The binder covers a surface made of a helix near the target's C-terminus, a shorter helical stretch near its N-terminus, the N-terminal tail and a loop from the middle of the chain. The target is an AlpA family phage regulatory protein from Acinetobacter, possibly one domain of it, and the binder is a 125-residue nanobody. All structures and outcomes here are computed, so experiments might show different effects on binding.

Target sequence: MSESTKKWLLLKEIASYSAQPEKQHVYKSGLNKGKVKIIKARPAKSGLLPVSEKTIWSWIRAGKFPKPIPLSESIRVWRVEEINEWISKKEEGITHE

Starting nanobody: DVQLVESGGGSVQAGGSLRLSCAASGKTFSIRAMGWFRQAPGKEREGVAAGIRNLDSTYYADSVKGRFTVSLDNAENTVYLQMNSLKPEDTALYYCAAGRGIPYSSDMEKYMNYWGQGTQVTVSS

Structure prediction before any mutation:
Amino acid sequence: MSESTKKWLLLKEIASYSAQPEKQHVYKSGLNKGKVKIIKARPAKSGLLPVSEKTIWSWIRAGKFPKPIPLSESIRVWRVEEINEWISKKEEGITHE
Amino acid sequence: DVQLVESGGGSVQAGGSLRLSCAASGKTFSIRAMGWFRQAPGKEREGVAAGIRNLDSTYYADSVKGRFTVSLDNAENTVYLQMNSLKPEDTALYYCAAGRGIPYSSDMEKYMNYWGQGTQVTVSS
């Protein structure tokens, strides 16, 4: 390919998250009572924007960020063009001050 | 506000290799793409290679694909261009560029907001 043109972005590519230490969850009731679930540690990851996935969803609900396009039941994407436009509008607002 | 400084240019014989480096300084937090462009005498500047910060996505011109490798070091705010199997037609002034937007078309230049002074690469036969 002359080049791989990136047209779509996933939430995990847009968002950032901090390092998460390993955690233990002890089930308090039900069939799993007393069992321990190990929630694996994960390293920090920087995405295209310095905000969490939760923040992006909060912005979407508030009408402050573009809604994703559902490609399937489990796959939601944004067009790169659309994210560029959003970024540009934010930088334009900064320069108007 | 963002300064780009290229290094690593020079003269080599055909078949040789060079590695270009470009360090960004200043307000680098807004940079989402970095890449390389080149301009040979009498020709228009063309995109050579670019990468998107924090993603695996890279872009190459057809003429350099398989021979050149672009890489980004986010911790050092530096983009590299490893140039292998150099040909005389690779002779050009190579510019580092950085952009606040994300490249998504073959016209990579329009996404670049900051430019270096350029470093000369000369490949002799």
């Amino acid at each position: 390919m002359s080049e791989s043109t990136k047209k779509w972005l996933l939430l995990k590519e847009i968002a950032s998250y901090s390092a998460q230490p390993e955690k233990q969850h002890v089930y308090k009731s039900g069939l799993n009572k007393g069992k321990v679930k190990i929630i694996k540690a994960r390293p920090a990851k920087s995405g295209l924007l310095p905000v969490s996935e939760k923040t992006i969803w909060s912005w979407i609900r508030a009408g402050k960020f573009p809604k994703p396009i559902p490609l399937s039941e489990s796959i939601r994407v944004w067009r790169v063009e659309e994210i560029n436009e959003w970024i540009s509008k934010k930088e334009e607002g900064i320069t108007h001050e | 506000d963002v300064q780009l400084v290229e290094s690593g240019g020079g003269s080599v014989q055909a078949g040789g290799s060079l590695r270009l480096s470009c360090a960004a300084s200043g307000k680098t937090f807004s940079i989402r793409a970095m890449g390389w462009f080149r301009q040979a005498p009498g020709k228009e500047r063309e995109g050579v290679a670019a990468g998107i910060r924090n993603l695996d996505s890279t872009y190459y011109a057809d003429s350099v694909k398989g021979r050149f490798t672009v890489s980004l070091d986010n911790a050092e705010n530096t983009v590299y261009l490893q140039m292998n199997s150099l040909k005389p037609e690779d002779t050009a002034l190579y510019y580092c560029a950085a952009g606040r937007g994300i490249p998504y078309s073959s016209d990579m230049e329009k996404y670049m907001n900051y430019w270096g002074q350029g470093t000369q690469v000369t490949v002799s036969s």

Residues are numbered sequentially along each chain, not by an antibody scheme. At the start, the binder's CDR1 residue Arg32 and CDR3 residue Arg100 form salt bridges with target Glu91, while Ile102 and Tyr104 of CDR3 lie against target Val80. CDR2 reaches the target's middle loop through Asn54, its Glu13 and Leu48 through Leu55, and its tail through Tyr59. Each variant is made from the running best, initially this design, and compared with it.

Does changing Leu55 to His in CDR2, together with Tyr111 to His in CDR3, weaken binding?

Result: Yes, it is predicted to. Leu55 rested against target Glu13 and Leu48, while Tyr111 only grazed target Asn84. The variant cannot be placed reliably, so its new contacts are unknown. A polar ring may be a poor substitute for leucine beside Leu48, but the two changes are not separated here.

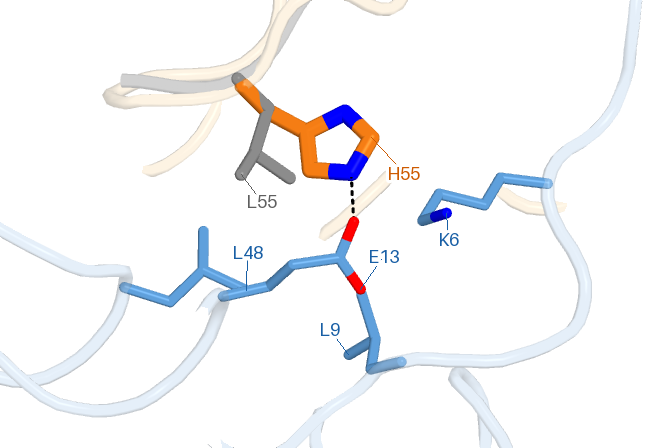
Leu55 to His near target Lys6, Leu9, Glu13 and Leu48, with the old side chain gray, the new one orange and target residues blue. Here and below, any dashes link polar atoms that lie close in one sampled model; the text follows the consensus of the predictions, so the two can differ.

Does Tyr111 to Asn, on its own, weaken the interaction between the binder and the target?

Result: No, the modelled interaction is essentially unaffected. The tyrosine's faint contact with target Asn84 disappears, and binder Tyr59 gains contact with target Lys6. The aromatic ring at 111 seems to contribute little. The starting design remains the running best.

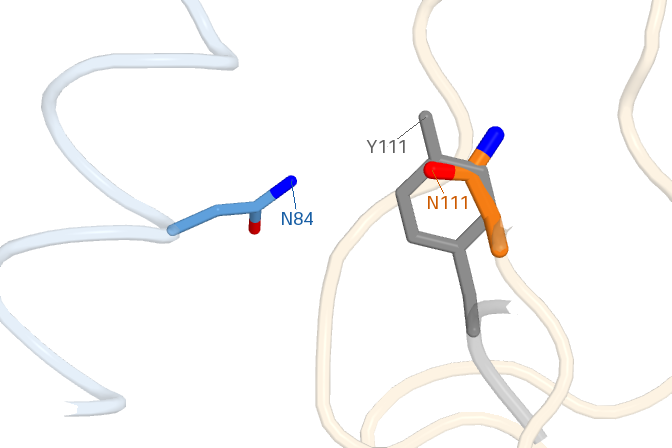
Tyr111 to Asn beside target Asn84.

What would you expect Arg32 to Lys, in CDR1, to do to the strength of binding, if anything?

Result: Probably nothing, by the prediction. Arginine lay against target Ile87 and paired with Glu91, whereas lysine merely brushes Leu48 and Ile87. Elsewhere, binder Lys65 gains a hydrogen bond to target Ser2, and Tyr59 loses contact with target Ser4. Either the salt bridge matters little here or the new bond offsets its loss. Arg32 stays.

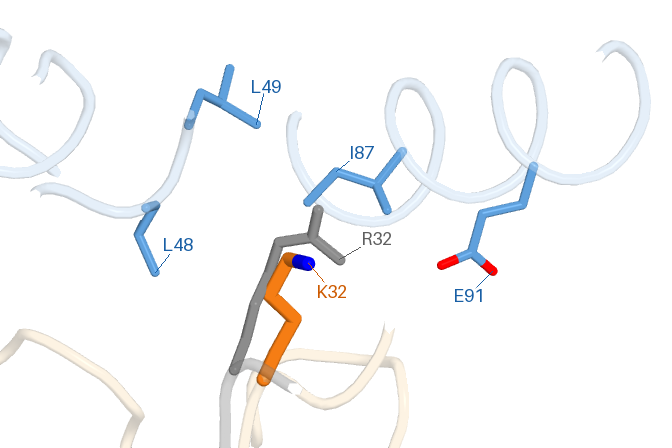
Arg32 to Lys among target Leu48, Leu49, Ile87 and Glu91.

Is Ser106 to Ala, in CDR3, a gain, a loss or neutral for binding?

Result: Neutral, as computed. Serine skims target Glu3, and alanine skims Thr5. With so little contact with the tail, the hydroxyl apparently has no important job. The change is not kept.

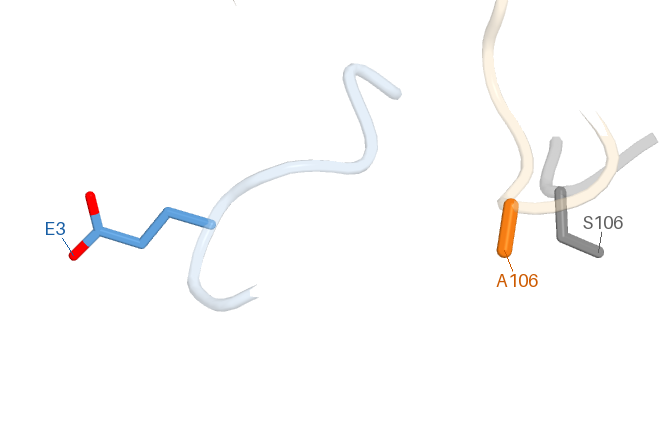
Ser106 to Ala near target Glu3.

Verdict on Gly101 to Leu, in CDR3?

Result: Beneficial to predicted binding. Glycine, which has no side chain, hardly reached target Asn84. Leucine settles against both Asn84 and Ile87, neighbours on one face of the helix. It plausibly fills vacant space and shields the nonpolar Ile87 from water. This variant becomes the running best.

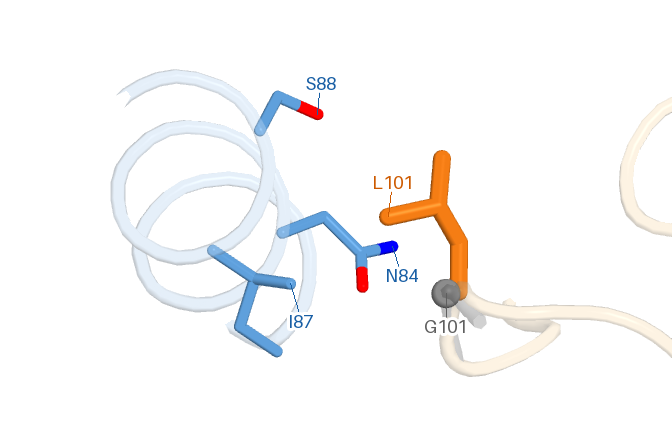
Gly101 to Leu beside target Asn84, Ile87 and Ser88.

Does Tyr104 to Ser, also in CDR3, weaken binding?

Result: No, it strengthens predicted binding. Tyrosine lay against target Val80 and Glu81, and serine keeps only Val80. Binder Ser106 also comes to rest against target Met1. Removing the large ring may let the loop sit more comfortably, although the contacts alone do not establish why. Ser104 joins Leu101 in the running best.

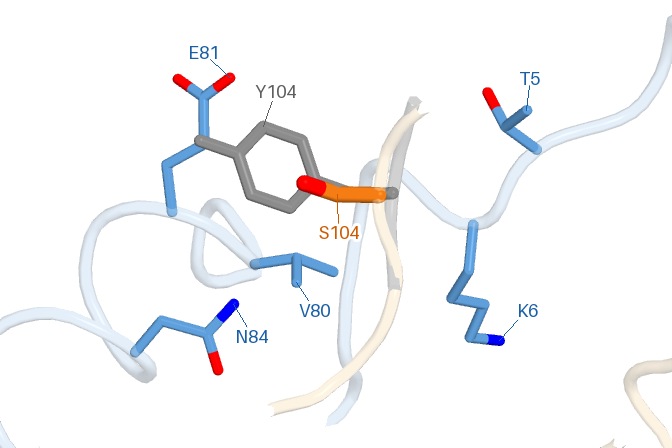
Tyr104 to Ser with target Thr5, Lys6, Val80, Glu81 and Asn84.

Does the neighbouring change, Ser105 to Asp, weaken the interaction with the target?

Result: No, the computed interaction is about the same. Both side chains make only glancing contact with target Thr5, and binder Tyr59 loses its contact with target Ser4. The added negative charge seems to find neither a partner nor a conflict. Ser105 stays.

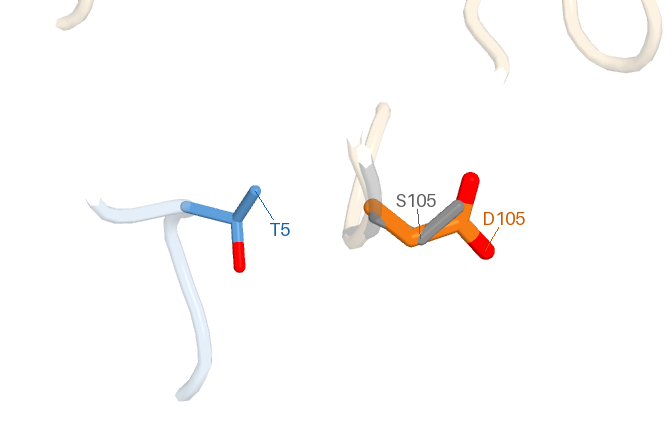
Ser105 to Asp near target Thr5.

What would you expect from Ser57 to Thr, in CDR2?

Result: Probably no effect on modelled binding. Threonine adds a methyl group while keeping the hydroxyl, yet it only grazes target Lys6, just as serine did. The running best is unchanged.

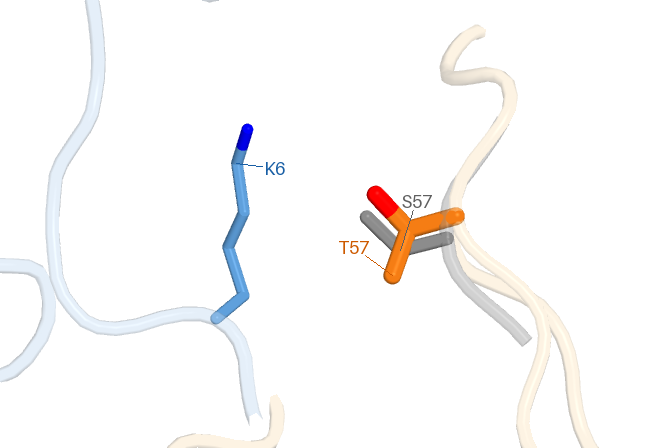
Ser57 to Thr near target Lys6.

Is Asn54 to Gly combined with Ser57 to Thr, both in CDR2, a gain, a loss or neutral?

Result: A predicted gain. Asn54 lay against target Ser46 and Gly47 and hydrogen-bonded to the Gly47 backbone, while glycine just brushes Lys45. Thr57 remains at the fringe of target Lys6. Binder Arg32 gains contact with target Leu48, whereas Leu55 loses it, and Tyr59 and Ser106 let go of target Ser4 and Met1, respectively.

Since Thr57 alone was neutral, Gly54 is the likelier cause, though the two may cooperate. Glycine allows backbone shapes that other residues resist, and it may let the binder reseat itself in a way that outweighs the lost hydrogen bond. Both changes enter the running best.

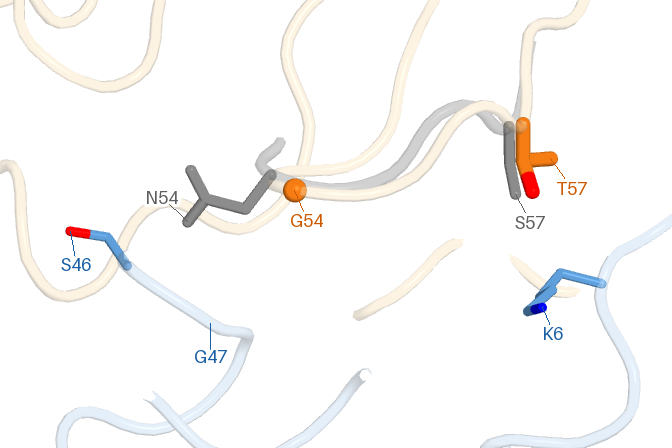
Asn54 to Gly and Ser57 to Thr with target Lys6, Ser46 and Gly47.

Verdict on Arg32 to Lys in this updated background?

Result: Detrimental to predicted binding. Arg32 now lies against target Leu48 and Ile87 and hydrogen-bonds to the Leu48 backbone. Lysine keeps both nonpolar contacts but loses that bond, while binder Tyr59 gains contact with target Met1. Arginine's longer reach and broad guanidinium group probably suit the backbone better. The same change was neutral before Arg32 had this role, which shows how a change can depend on its background. Arg32 stays.

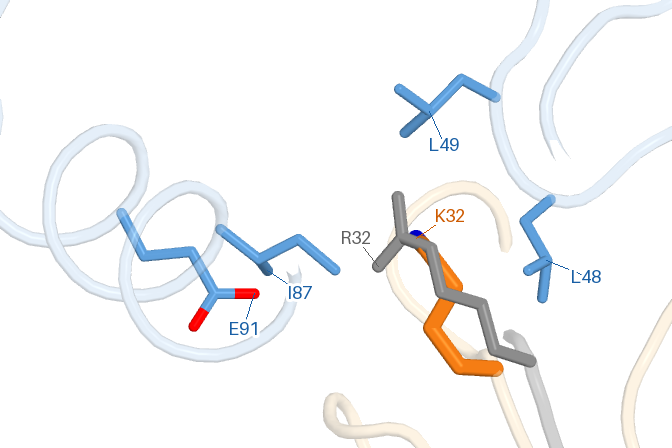
Arg32 to Lys with target Leu48, Leu49, Ile87 and Glu91.

Does Ser106 to Pro, in CDR3, weaken binding?

Result: No, predicted binding looks unaffected. Proline turns a light touch on target Thr5 into a fuller contact, with no evident benefit. As with alanine, the position appears tolerant. The running best keeps serine.

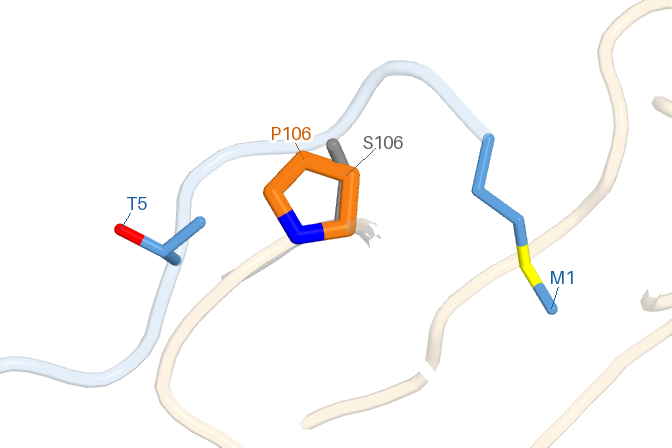
Ser106 to Pro near target Met1 and Thr5.

Does Phe29 to Tyr, in CDR1, weaken the interaction between the binder and the target?

Result: No, the predicted interaction is essentially unaffected. Neither ring makes lasting contact with the target, so the added hydroxyl presumably has nothing there to bond with. Phe29 stays.

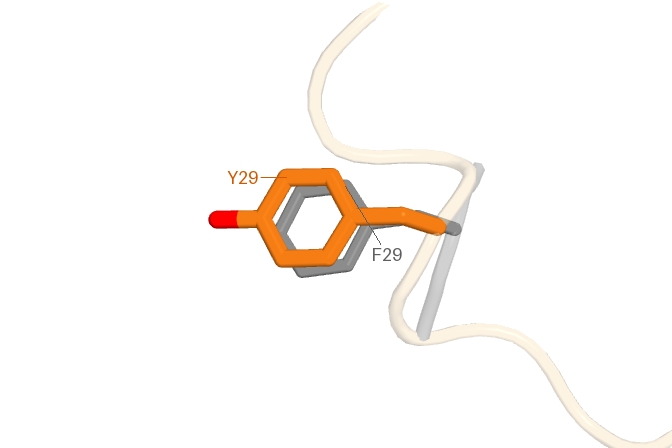
Phe29 to Tyr, with no target residue close enough to be drawn.

What would you expect Leu101 to Phe together with Ile102 to Leu, in CDR3, to do to binding?

Result: Probably weaken it greatly, by the prediction. Leu101 covered target Asn84 and Ile87. Ile102 nestled against Leu48 and Val80, with its backbone hydrogen-bonded to Asn84. The variant has no dependable placement on the target. Both replacements are nonpolar, which suggests that size and branching matter here, but neither can be blamed individually. The pair is not kept.

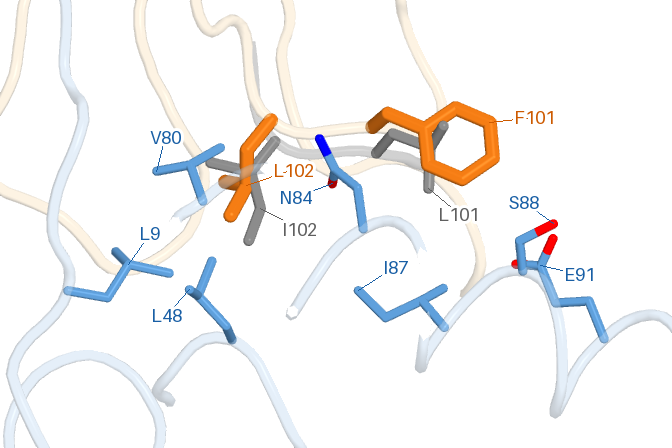
Leu101 to Phe and Ile102 to Leu among target Leu9, Leu48, Val80, Asn84, Ile87, Ser88 and Glu91.

Is Arg100 to Lys, in CDR3, a gain, a loss or neutral?

Result: Neutral for computed binding. Lysine preserves the salt bridge with target Glu91, though it gives up arginine's close packing against that residue. Either positive side chain appears to serve. The running best retains Arg100.

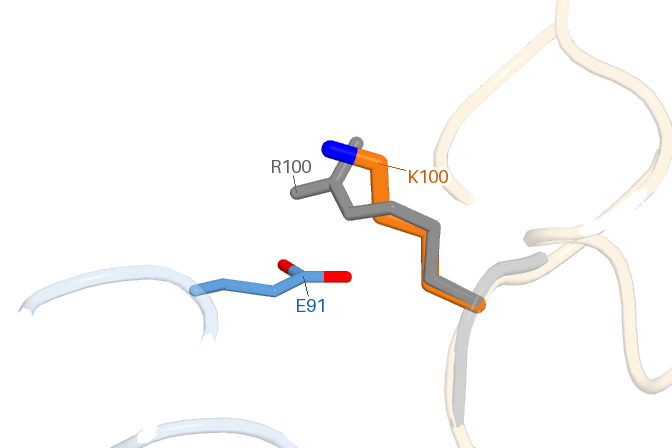
Arg100 to Lys beside target Glu91.

Verdict on Arg32 to Trp in CDR1, combined with Leu55 to His in CDR2?

Result: Strongly detrimental in the prediction. Arg32 had supplied the hydrogen bond to the target's Leu48 backbone and contact with Leu48 and Ile87, while Leu55 rested on target Glu13. No trustworthy arrangement emerges for the variant. A bulky, rigid tryptophan may be unable to follow arginine's path, but His55 also appeared in an earlier unfavorable pair and could share the blame. Neither is kept.

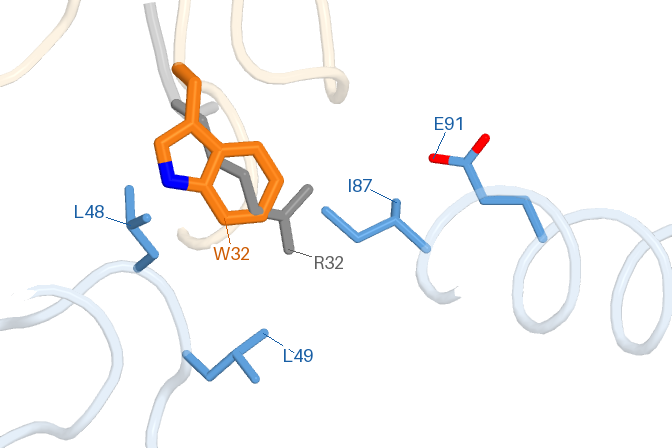
Arg32 to Trp with target Leu48, Leu49, Ile87 and Glu91.

Does Leu55 to Tyr in CDR2, together with Ile102 to Phe in CDR3, weaken binding?

Result: Yes, predicted binding falls sharply. Aromatic rings replace the aliphatic side chains that met target Glu13 and the Leu48 and Val80 patch, and the binder's position becomes uncertain. Crowding at either site is plausible, and a shift at 102 could disturb its backbone bond to target Asn84. The individual effects are unknown, and the running best stands.

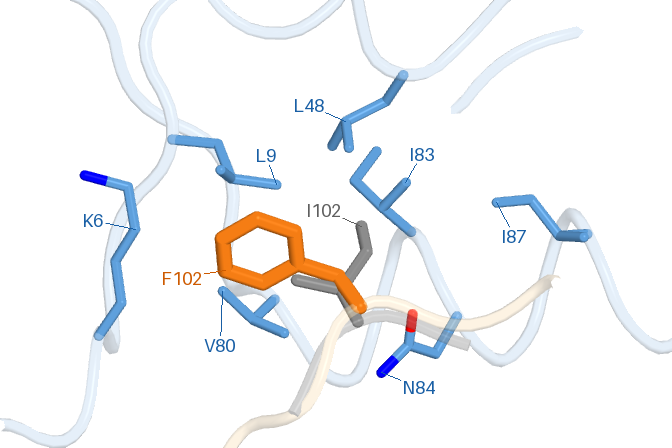
Ile102 to Phe among target Lys6, Leu9, Leu48, Val80, Ile83, Asn84 and Ile87.

Does Leu101 to Met combined with Pro103 to Asp, both in CDR3, weaken the interaction?

Result: Yes, the modelled interaction is far weaker. Leu101 lay against target Asn84 and Ile87, whereas Pro103 only brushed target Lys6. The variant's placement is too uncertain to read contacts from. Methionine is more flexible than leucine, and losing proline may loosen the loop next to Ile102. Either could be responsible, and neither is kept.

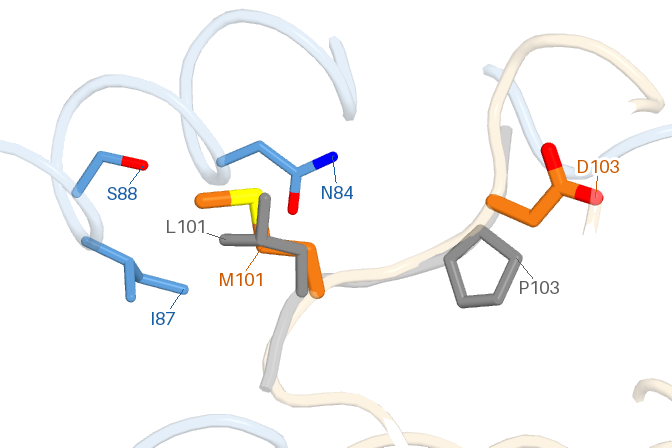
Leu101 to Met and Pro103 to Asp with target Asn84, Ile87 and Ser88.

The best design overall carries Asn54 to Gly, Ser57 to Thr, Gly101 to Leu and Tyr104 to Ser. Its predicted binding is far better than that of the starting design, and its modelled interface is moderately confident.

Final nanobody: DVQLVESGGGSVQAGGSLRLSCAASGKTFSIRAMGWFRQAPGKEREGVAAGIRGLDTTYYADSVKGRFTVSLDNAENTVYLQMNSLKPEDTALYYCAAGRLIPSSSDMEKYMNYWGQGTQVTVSS

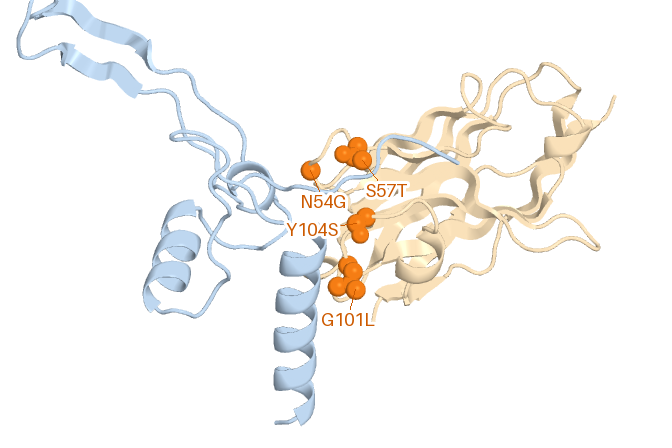
The whole final complex, with the target pale blue, the binder pale orange and the side chains that differ from the start as orange spheres.

On this target, the predictions favor aliphatic side chains against the C-terminal helix and nearby Leu48: binder Leu101 on Asn84 and Ile87, and Ile102 on Leu48 and Val80, with its backbone bonded to Asn84. They favor arginine at binder position 32, where it reaches the target's Leu48 backbone, and accept either arginine or lysine at 100, opposite target Glu91. Small residues are preferred at 54, where glycine is favored alongside Thr57, and at 104, where serine meets target Val80 and bonds through its backbone to Lys7.

Toward the target's N-terminus, the final model sets binder Leu55 against Glu13, Ile52 against Lys6 and Tyr59 against Thr5. Binder Tyr59 and Asp62 also hydrogen-bond to the backbones of target Lys6 and Met1, respectively. Ile52, Tyr59 and Asp62 were never varied, so their importance is untested. Single changes at the marginal binder positions 29, 57, 105, 106 and 111 make little predicted difference.

The predictions argue against lysine at 32 once the backbone bond has formed. They also counsel caution with aromatic rings at 32, 55, 101 and 102, and with reshaping the stretch from Leu101 to Pro103, although that evidence comes entirely from paired changes.